The target is a MazZ domain-containing protein from Bacteroidota, annotated as a dATP/dGTP diphosphohydrolase; the sequence may be a single domain of it. The site comprises helical surfaces and adjoining loops.

Target sequence: MDIIALEKERLEWSLRTFTEATPMGSLQKAKEEIREIEEDITKNIKNPVEYADAIMCIFDVAARMGISAEEVMIAYEEKLTINMKRTWKKNSNNSYSHIKS

The binder is a nanobody, with recognition loops CDR1, CDR2 and CDR3.

Starting sequence: QVQLQESGGGLVQAGGSLRLSCAASGRTSNITIMGWFRQAPGKEREFVAAVLWRGGNAYNADSVKGRFTISRDNAKNTVSLQMNSLKPEDTAVYYCAARALIEGTGDSNTYWGQGTQVTVSS

Here is the predicted structure of the unmutated complex.
């Protein structure tokens, strides 16, 4: 499954369907999807749909800012490489933060 | 404060080609997406094609895929629409459109050209 090809299809549909969408509007929708993920976690519901919805919303925010899915994935790869070389510490909420140089 | 100027419309026979151009001027640094919409008499305005301004990635409506090609010229702040294999159904007023960020808000404005008539005869 090719995420770049899927995003091309999604954006073509989105541009013709939601002609007045804005970056901030898509971001508010993404926040709603993240809240739904939080609810699923709390209820021990294991459903990939909310994750897919959140991912699609984030790609749409980027597109409405003029950033392609290809550019996002290039940045993803670069950031992953950087992050794998960093030193990390655990926060009290069980997330991790890198130690700044 | 983006101004758009279209050119290239006209009358063409079915199967023919036309190339539309749209030049952007004014505060163009905030442009994120440029593209084309069209409106036939008695119909709603519909999406035709768009490019993401930063990388030039192109997106097309299903009805024009394989026949229309949108492209961007960074040096001239211009977007072009190459229309091949034209059909009478492509007859419409074609509008250039630009989405531009509103500084400090995270929202966007849409700026429109005046439109250029494309007429495809049998």
């Amino acid at each position: 499954m090719d995420i770049i090809a899927l995003e091309k299809e999604r954006l073509e549909w989105s541009l013709r369907t939601f002609t007045e969408a804005t970056p901030m509007g898509s971001l508010q929708k993404a926040k709603e999807e993240i809240r739904e993920i939080e609810e699923d976690i709390t209820k021990n519901i294991k459903n990939p749909v909310e994750y897919a919805d959140a991912i699609m919303c984030i790609f749409d925010v980027a597109a409405r800012m003029g950033i392609s899915a290809e550019e996002v994935m290039i940045a993803y790869e670069e950031k992953l490489t950087i992050n794998m070389k960093r030193t990390w510490k655990k926060n009290s909420n069980n997330s991790y933060s890198h130690i700044k140089s | 404060q983006v101004q758009l100027q279209e050119s290239g419309g006209g009358l063409v026979q079915a199967g023919g080609s036309l190339r539309l151009s749209c030049a952007a001027s004014g505060r163009t640094s905030n442009i994120t997406i440029m593209g084309w919409f069209r409106q036939a008499p008695g119909k709603e305005r519909e999406f035709v094609a768009a490019v993401l301004w930063r990388g030039g990635n192109a997106y097309n409506a299903d009805s024009v895929k394989g026949r229309f090609t949108i492209s961007r010229d960074n040096a001239k702040n211009t977007v072009s629409l190459q229309m091949n294999s034209l059909k009478p159904e492509d007859t419409a007023v074609y509008y250039c459109a630009a989405r531009a960020l509103i500084e400090g808000t995270g929202d966007s404005n849409t700026y429109w050209g005046q439109g250029t008539q494309v007429t495809v005869s049998s």

Numbering is sequential along each chain and follows no antibody scheme. All structures and binding effects here are computed and would need confirming by experiment. Every mutation is made in the binder, on the current lead, meaning the best design so far.

## Variant 1: position 106

We begin with proline in place of Gly106, a CDR3 residue whose backbone hydrogen-bonds to that of target Met24. This binder is predicted to underperform the starting design by far. No reliable binding pose emerges. Proline lacks an amide hydrogen and restricts the backbone, either of which could disrupt that bond.

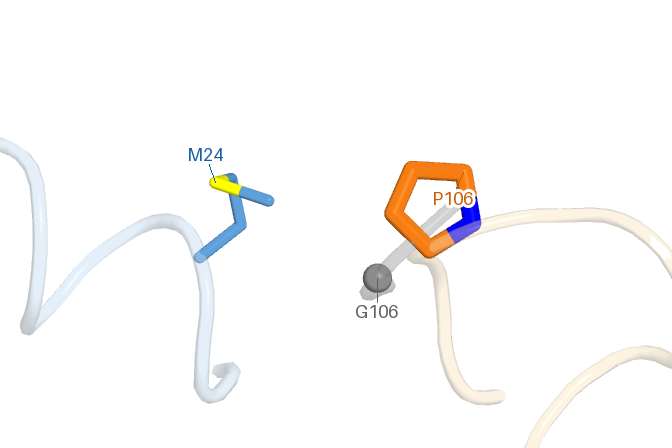
Proline (orange) in place of Gly106 (gray), overlaid on the earlier pose beside target Met24 (blue). Dashes in these pictures mark polar contacts in a single prediction; only those that persist from model to model count as bonds in the text.

## Variant 2: position 99

Next is leucine in place of Arg99, which reaches from CDR3 to form a salt bridge with target Glu20 and a hydrogen bond to the Ala21 backbone. The variant is a better predicted binder and becomes the current lead.

Leucine rests against target Arg64, and Gly106 loses its backbone bond. Nonpolar contact with the arginine's hydrocarbon stem, without a second positive charge nearby, may outweigh the lost polar interactions.

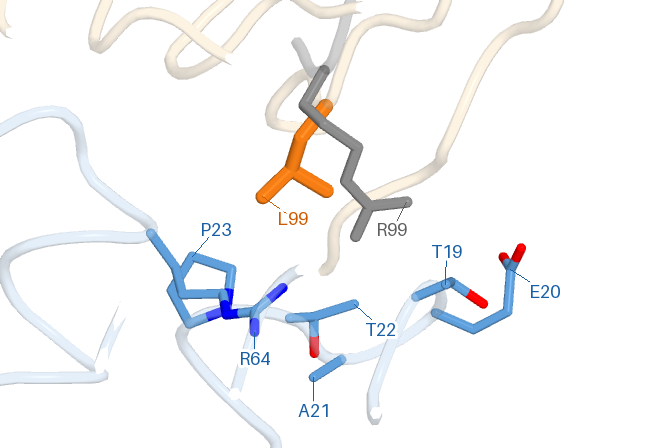
Leucine in place of Arg99, with target Glu20, Ala21 and Arg64.

## Variant 3: position 110

Thr110, in CDR3, only grazes target Thr19 and Glu20. Histidine in its place is predicted to favor binding, and is carried forward.

Histidine hydrogen-bonds to the target backbone at Thr19, Glu20 and Ala21 and lies against Glu20. Its longer, polar side chain apparently reaches groups that threonine cannot.

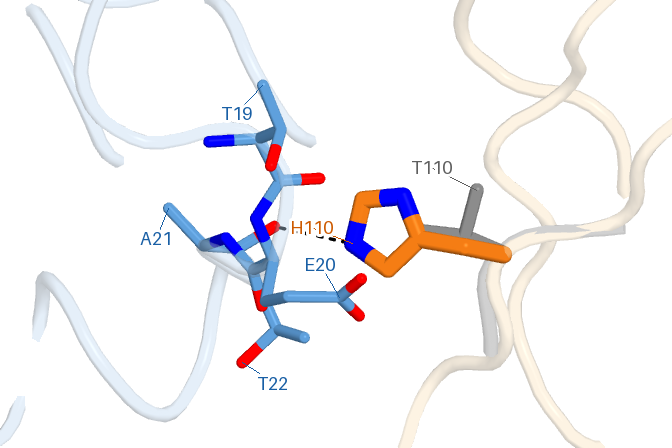
Histidine in place of Thr110, with target Thr19 through Thr22.

## Variant 4: position 32

Thr32, in CDR1, hydrogen-bonds to the backbone of target Arg64 and contacts Met65. With glutamate in its place, the binder is predicted to be far looser than the current lead.

The complex has no dependable pose. Glutamate is probably too long for this close fit and, unlike threonine, cannot normally donate a hydrogen bond to a backbone carbonyl.

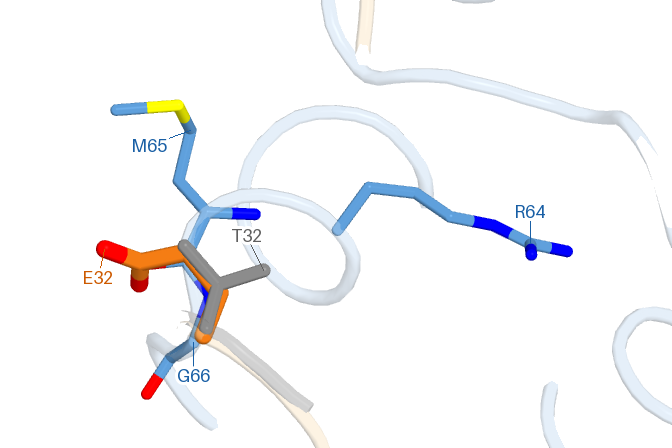
Glutamate in place of Thr32, overlaid on the earlier pose with target Arg64, Met65 and Gly66.

## Variant 5: position 108

Ser108, in CDR3, sits against target Thr22. With tryptophan introduced here, predicted affinity holds about steady, and serine stays.

The ring extends the contact to target Pro23 and Met65, but binder Leu101 leaves Met65 and His110 loses its bond to Glu20. Gains and losses seem to cancel.

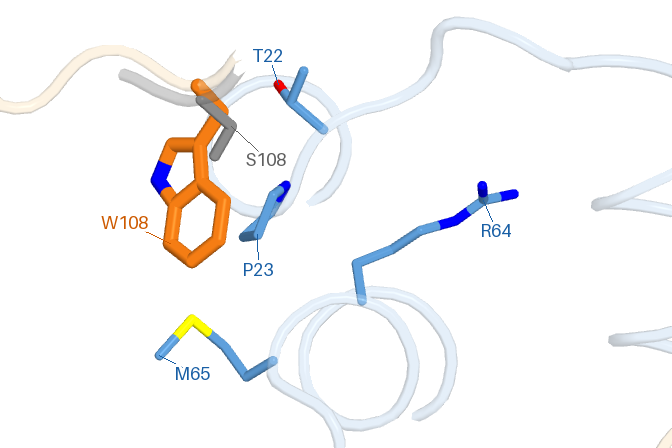
Tryptophan in place of Ser108, with target Thr22, Pro23 and Met65.

## Variant 6: positions 54, 59 and 106

Here we have asparagine in place of Arg54 and isoleucine in place of Tyr59, both in CDR2, plus proline in place of Gly106. Arg54 forms a salt bridge with target Glu71; Tyr59 covers target Lys8, Leu11, Glu12 and Leu15; Gly106 now just brushes Met24. Against the current lead, the variant is predicted to bind more tightly, and all three mutations are kept.

Asn54 hydrogen-bonds to target Glu71, contacts Ile67 and pairs backbones with Gly66. Ile59 covers the same residues as tyrosine, and Pro106 settles on Met24. Binder Leu52 gains contact with target Leu11, while Gly55 and Asn57 gain hydrogen bonds to target Glu71 and Ser68. Binder Ala58, Asn60 and Lys65 lose their polar links to target Lys8 and Glu12.

No single mutation can be credited. Note that proline failed earlier; it may be tolerated now because the glycine's backbone bond was already gone.

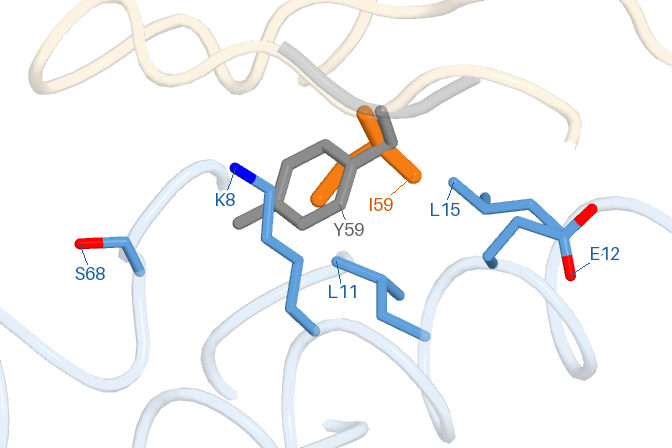
Isoleucine in place of Tyr59, with target Lys8, Leu11, Glu12 and Leu15.

## Variant 7: position 59

Now consider arginine in place of Ile59, which covers the target helix from Lys8 to Leu15. This binder is predicted to fall far below the current lead.

No convincing pose is found. Although target Glu12 offers an opposite charge, the patch includes two leucines and Lys8, and probably prefers an uncharged, hydrophobic partner.

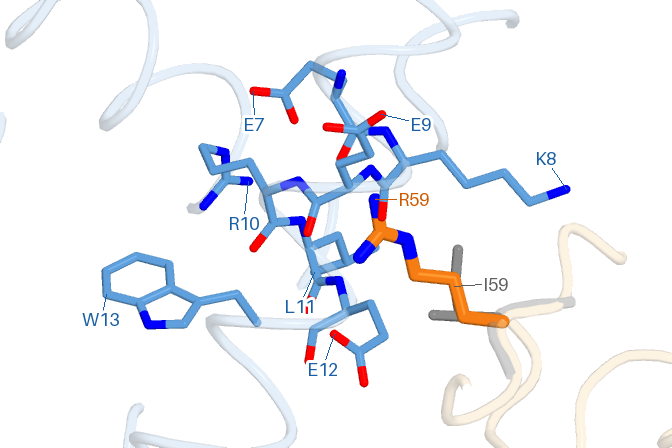
Arginine in place of Ile59, overlaid on the earlier pose with target Glu7 through Trp13.

## Variant 8: position 57

Asn57, in CDR2, touches and hydrogen-bonds to target Ser68. With serine in its place, the variant is predicted to be about as good a binder as the current lead, which stands.

Serine only skims target Lys8 and Ser68, so the lost bond seems to contribute little.

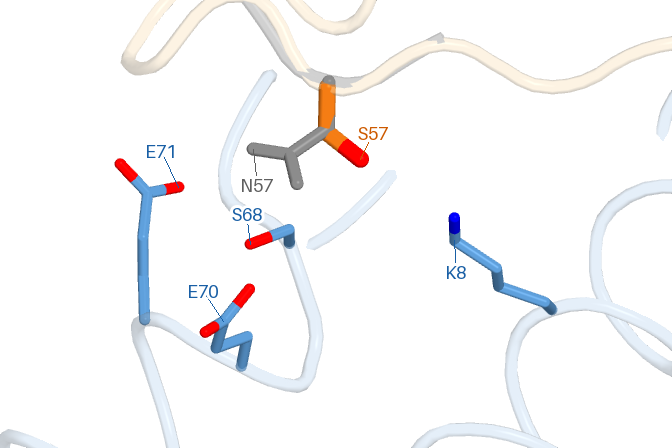
Serine in place of Asn57, with target Lys8 and Ser68.

## Variant 9: position 99

Leu99 rests on target Arg64. Valine in its place strongly disfavors predicted binding.

Valine makes no consistent contact with the target. One carbon shorter, it likely cannot span the gap, so hydrophobicity alone seems insufficient.

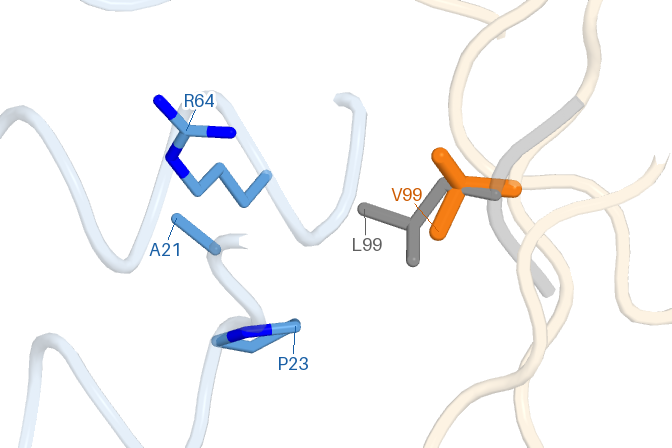
Valine in place of Leu99, with target Ala21, Pro23 and Arg64.

## Variant 10: position 101

We evaluate arginine in place of Leu101, a CDR3 residue lying on target Met65. The result is predicted to bind about as tightly as the current lead, and leucine remains.

Arginine keeps the contact, perhaps through its hydrocarbon stem while its charge faces water.

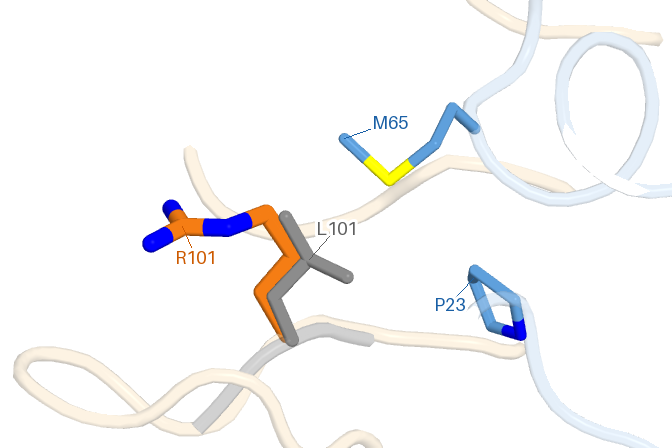
Arginine in place of Leu101, with target Pro23 and Met65.

## Variant 11: position 59

Ile59 spans target Lys8, Leu11, Glu12 and Leu15. With aspartate introduced instead, predicted affinity falls sharply.

Aspartate forms a salt bridge with target Arg16, but presses against the like-charged Glu12 and leaves both leucines. Binder Asn54 also loses Ile67, and Gly55 its bond to Glu71. With both charges failing here, hydrophobic cover looks more valuable than an ion pair.

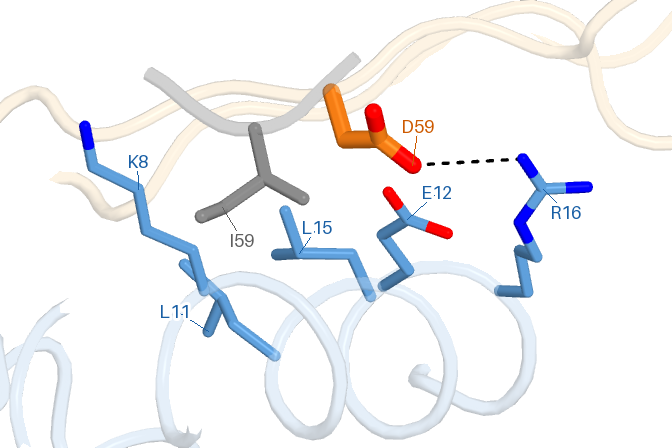
Aspartate in place of Ile59, with target Leu11, Glu12, Leu15 and Arg16.

## Variant 12: position 99

Take tryptophan in place of Leu99, the partner of target Arg64. Compared with the current lead, the variant is predicted to bind far more weakly.

Tryptophan hydrogen-bonds to the target's Thr19 backbone, and binder Leu101 gains Pro23. However, Arg64 loses contact with both this position and binder Ile33, Ile59 loses Leu15, and His110 loses its Glu20 bond. The bulky ring probably displaces its neighbors, suggesting a narrow size window.

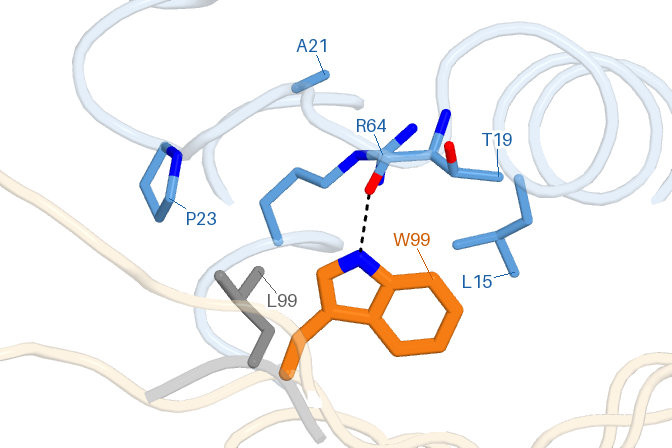
Tryptophan in place of Leu99, with target Leu15, Thr19, Pro23 and Arg64.

## Variant 13: position 55

Gly55, in CDR2, hydrogen-bonds through its backbone to target Glu71. The binder bearing alanine here is predicted to underperform the current lead.

Alanine makes only glancing contacts, and binder Asn54 loses its hold on target Gly66, Ile67 and Glu71. The loop may need a backbone conformation that glycine adopts most easily.

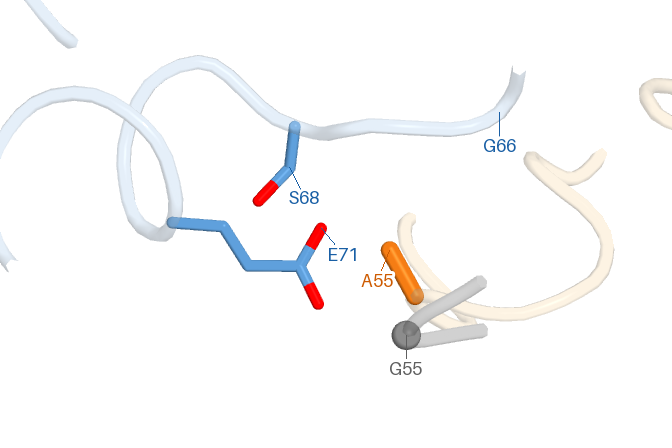
Alanine in place of Gly55, with target Gly66, Ser68 and Glu71.

## Variant 14: position 33

Ile33, in CDR1, leans on target Arg64. With valine in its place, the variant is a roughly equal binder in the prediction, and isoleucine stays.

Valine still reaches Arg64, so the extra carbon appears dispensable.

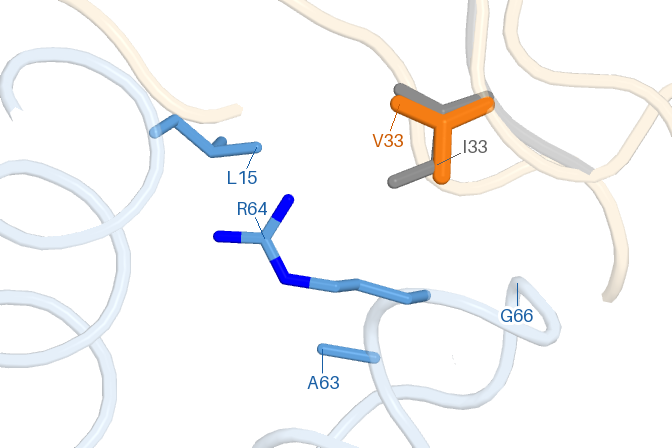
Valine in place of Ile33, with target Leu15, Ala63, Arg64 and Gly66.

## Variant 15: position 53

Trp53, in CDR2, scarcely meets target Gly66. Phenylalanine in its place has an essentially neutral predicted influence on binding, and is not adopted.

The new ring is equally peripheral, which likely explains the indifference.

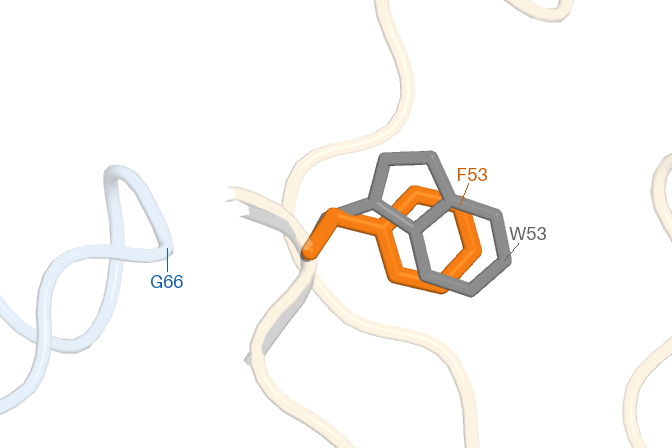
Phenylalanine in place of Trp53, with target Gly66.

## Variant 16: position 55

We test serine in place of Gly55, whose backbone bonds to target Glu71. The resulting binder is predicted to be looser than the current lead.

Serine pairs backbones with target Gly66 and touches Glu71, but the original bond is gone. Binder Asn54 trades packing on Ile67 for Gly66, and Asn57 loses its Ser68 bond. As with alanine, adding a side chain seems to rearrange the loop unfavorably.

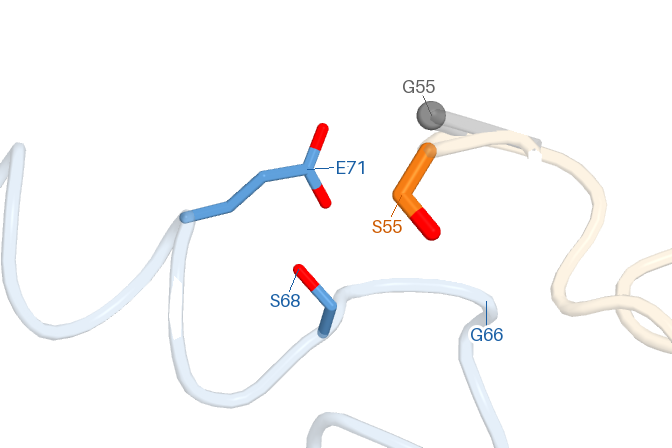
Serine in place of Gly55, with target Gly66, Ser68 and Glu71.

## Variant 17: position 52

Leu52, in CDR2, nestles against target Leu11, Gly66 and Ser68. With threonine introduced here, predicted affinity drops steeply.

Threonine retains only Gly66, while binder Asn54 loses Ile67 and Gly55 loses its Glu71 bond. The shorter, more polar residue probably cannot bridge the target's helix and loop.

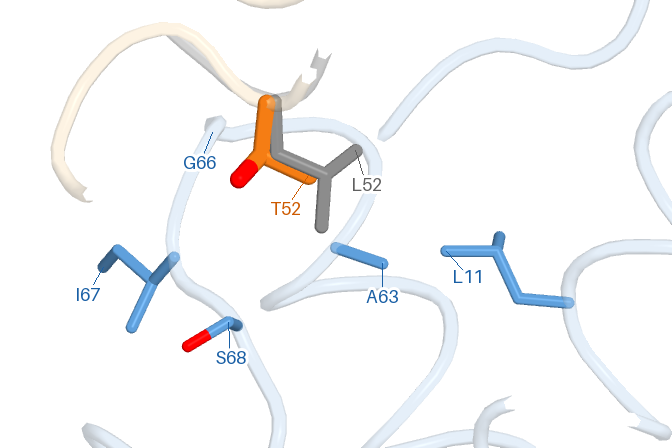
Threonine in place of Leu52, with target Leu11, Gly66 and Ser68.

## The resulting design

The best design is variant 6, carrying Asn54, Ile59, Leu99, Pro106 and His110. It is predicted to bind far better than the start, with moderate confidence in the modelled interface.

Final sequence: QVQLQESGGGLVQAGGSLRLSCAASGRTSNITIMGWFRQAPGKEREFVAAVLWNGGNAINADSVKGRFTISRDNAKNTVSLQMNSLKPEDTAVYYCAALALIEGTPDSNHYWGQGTQVTVSS

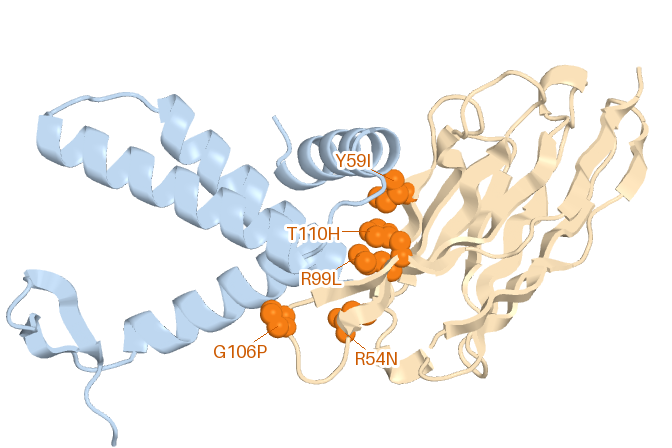
The final complex, with the target pale blue, the binder pale orange and the mutated side chains as orange spheres.

The predictions favor well-fitted hydrophobic side chains at three binder positions: leucine at 52 between target Leu11 and the Gly66 loop, an uncharged residue such as isoleucine at 59 over Leu11 and Leu15, and leucine at 99 against Arg64. Framework Phe37 and Phe47 also contact the target but were never varied.

Around these, the predictions favor threonine at 32 and histidine at 110 to hydrogen-bond with the target's backbone, and glycine at 55 beside Glu71. Asn54 and Pro106 are supported only in combination with Ile59. Positions 33, 53, 57, 101 and 108 tolerate the substitutions tried, without gain.

The predictions argue against charge at 59, glutamate at 32, valine or tryptophan at 99, threonine at 52, a side chain at 55, and proline at 106 while that backbone still hydrogen-bonds to the target.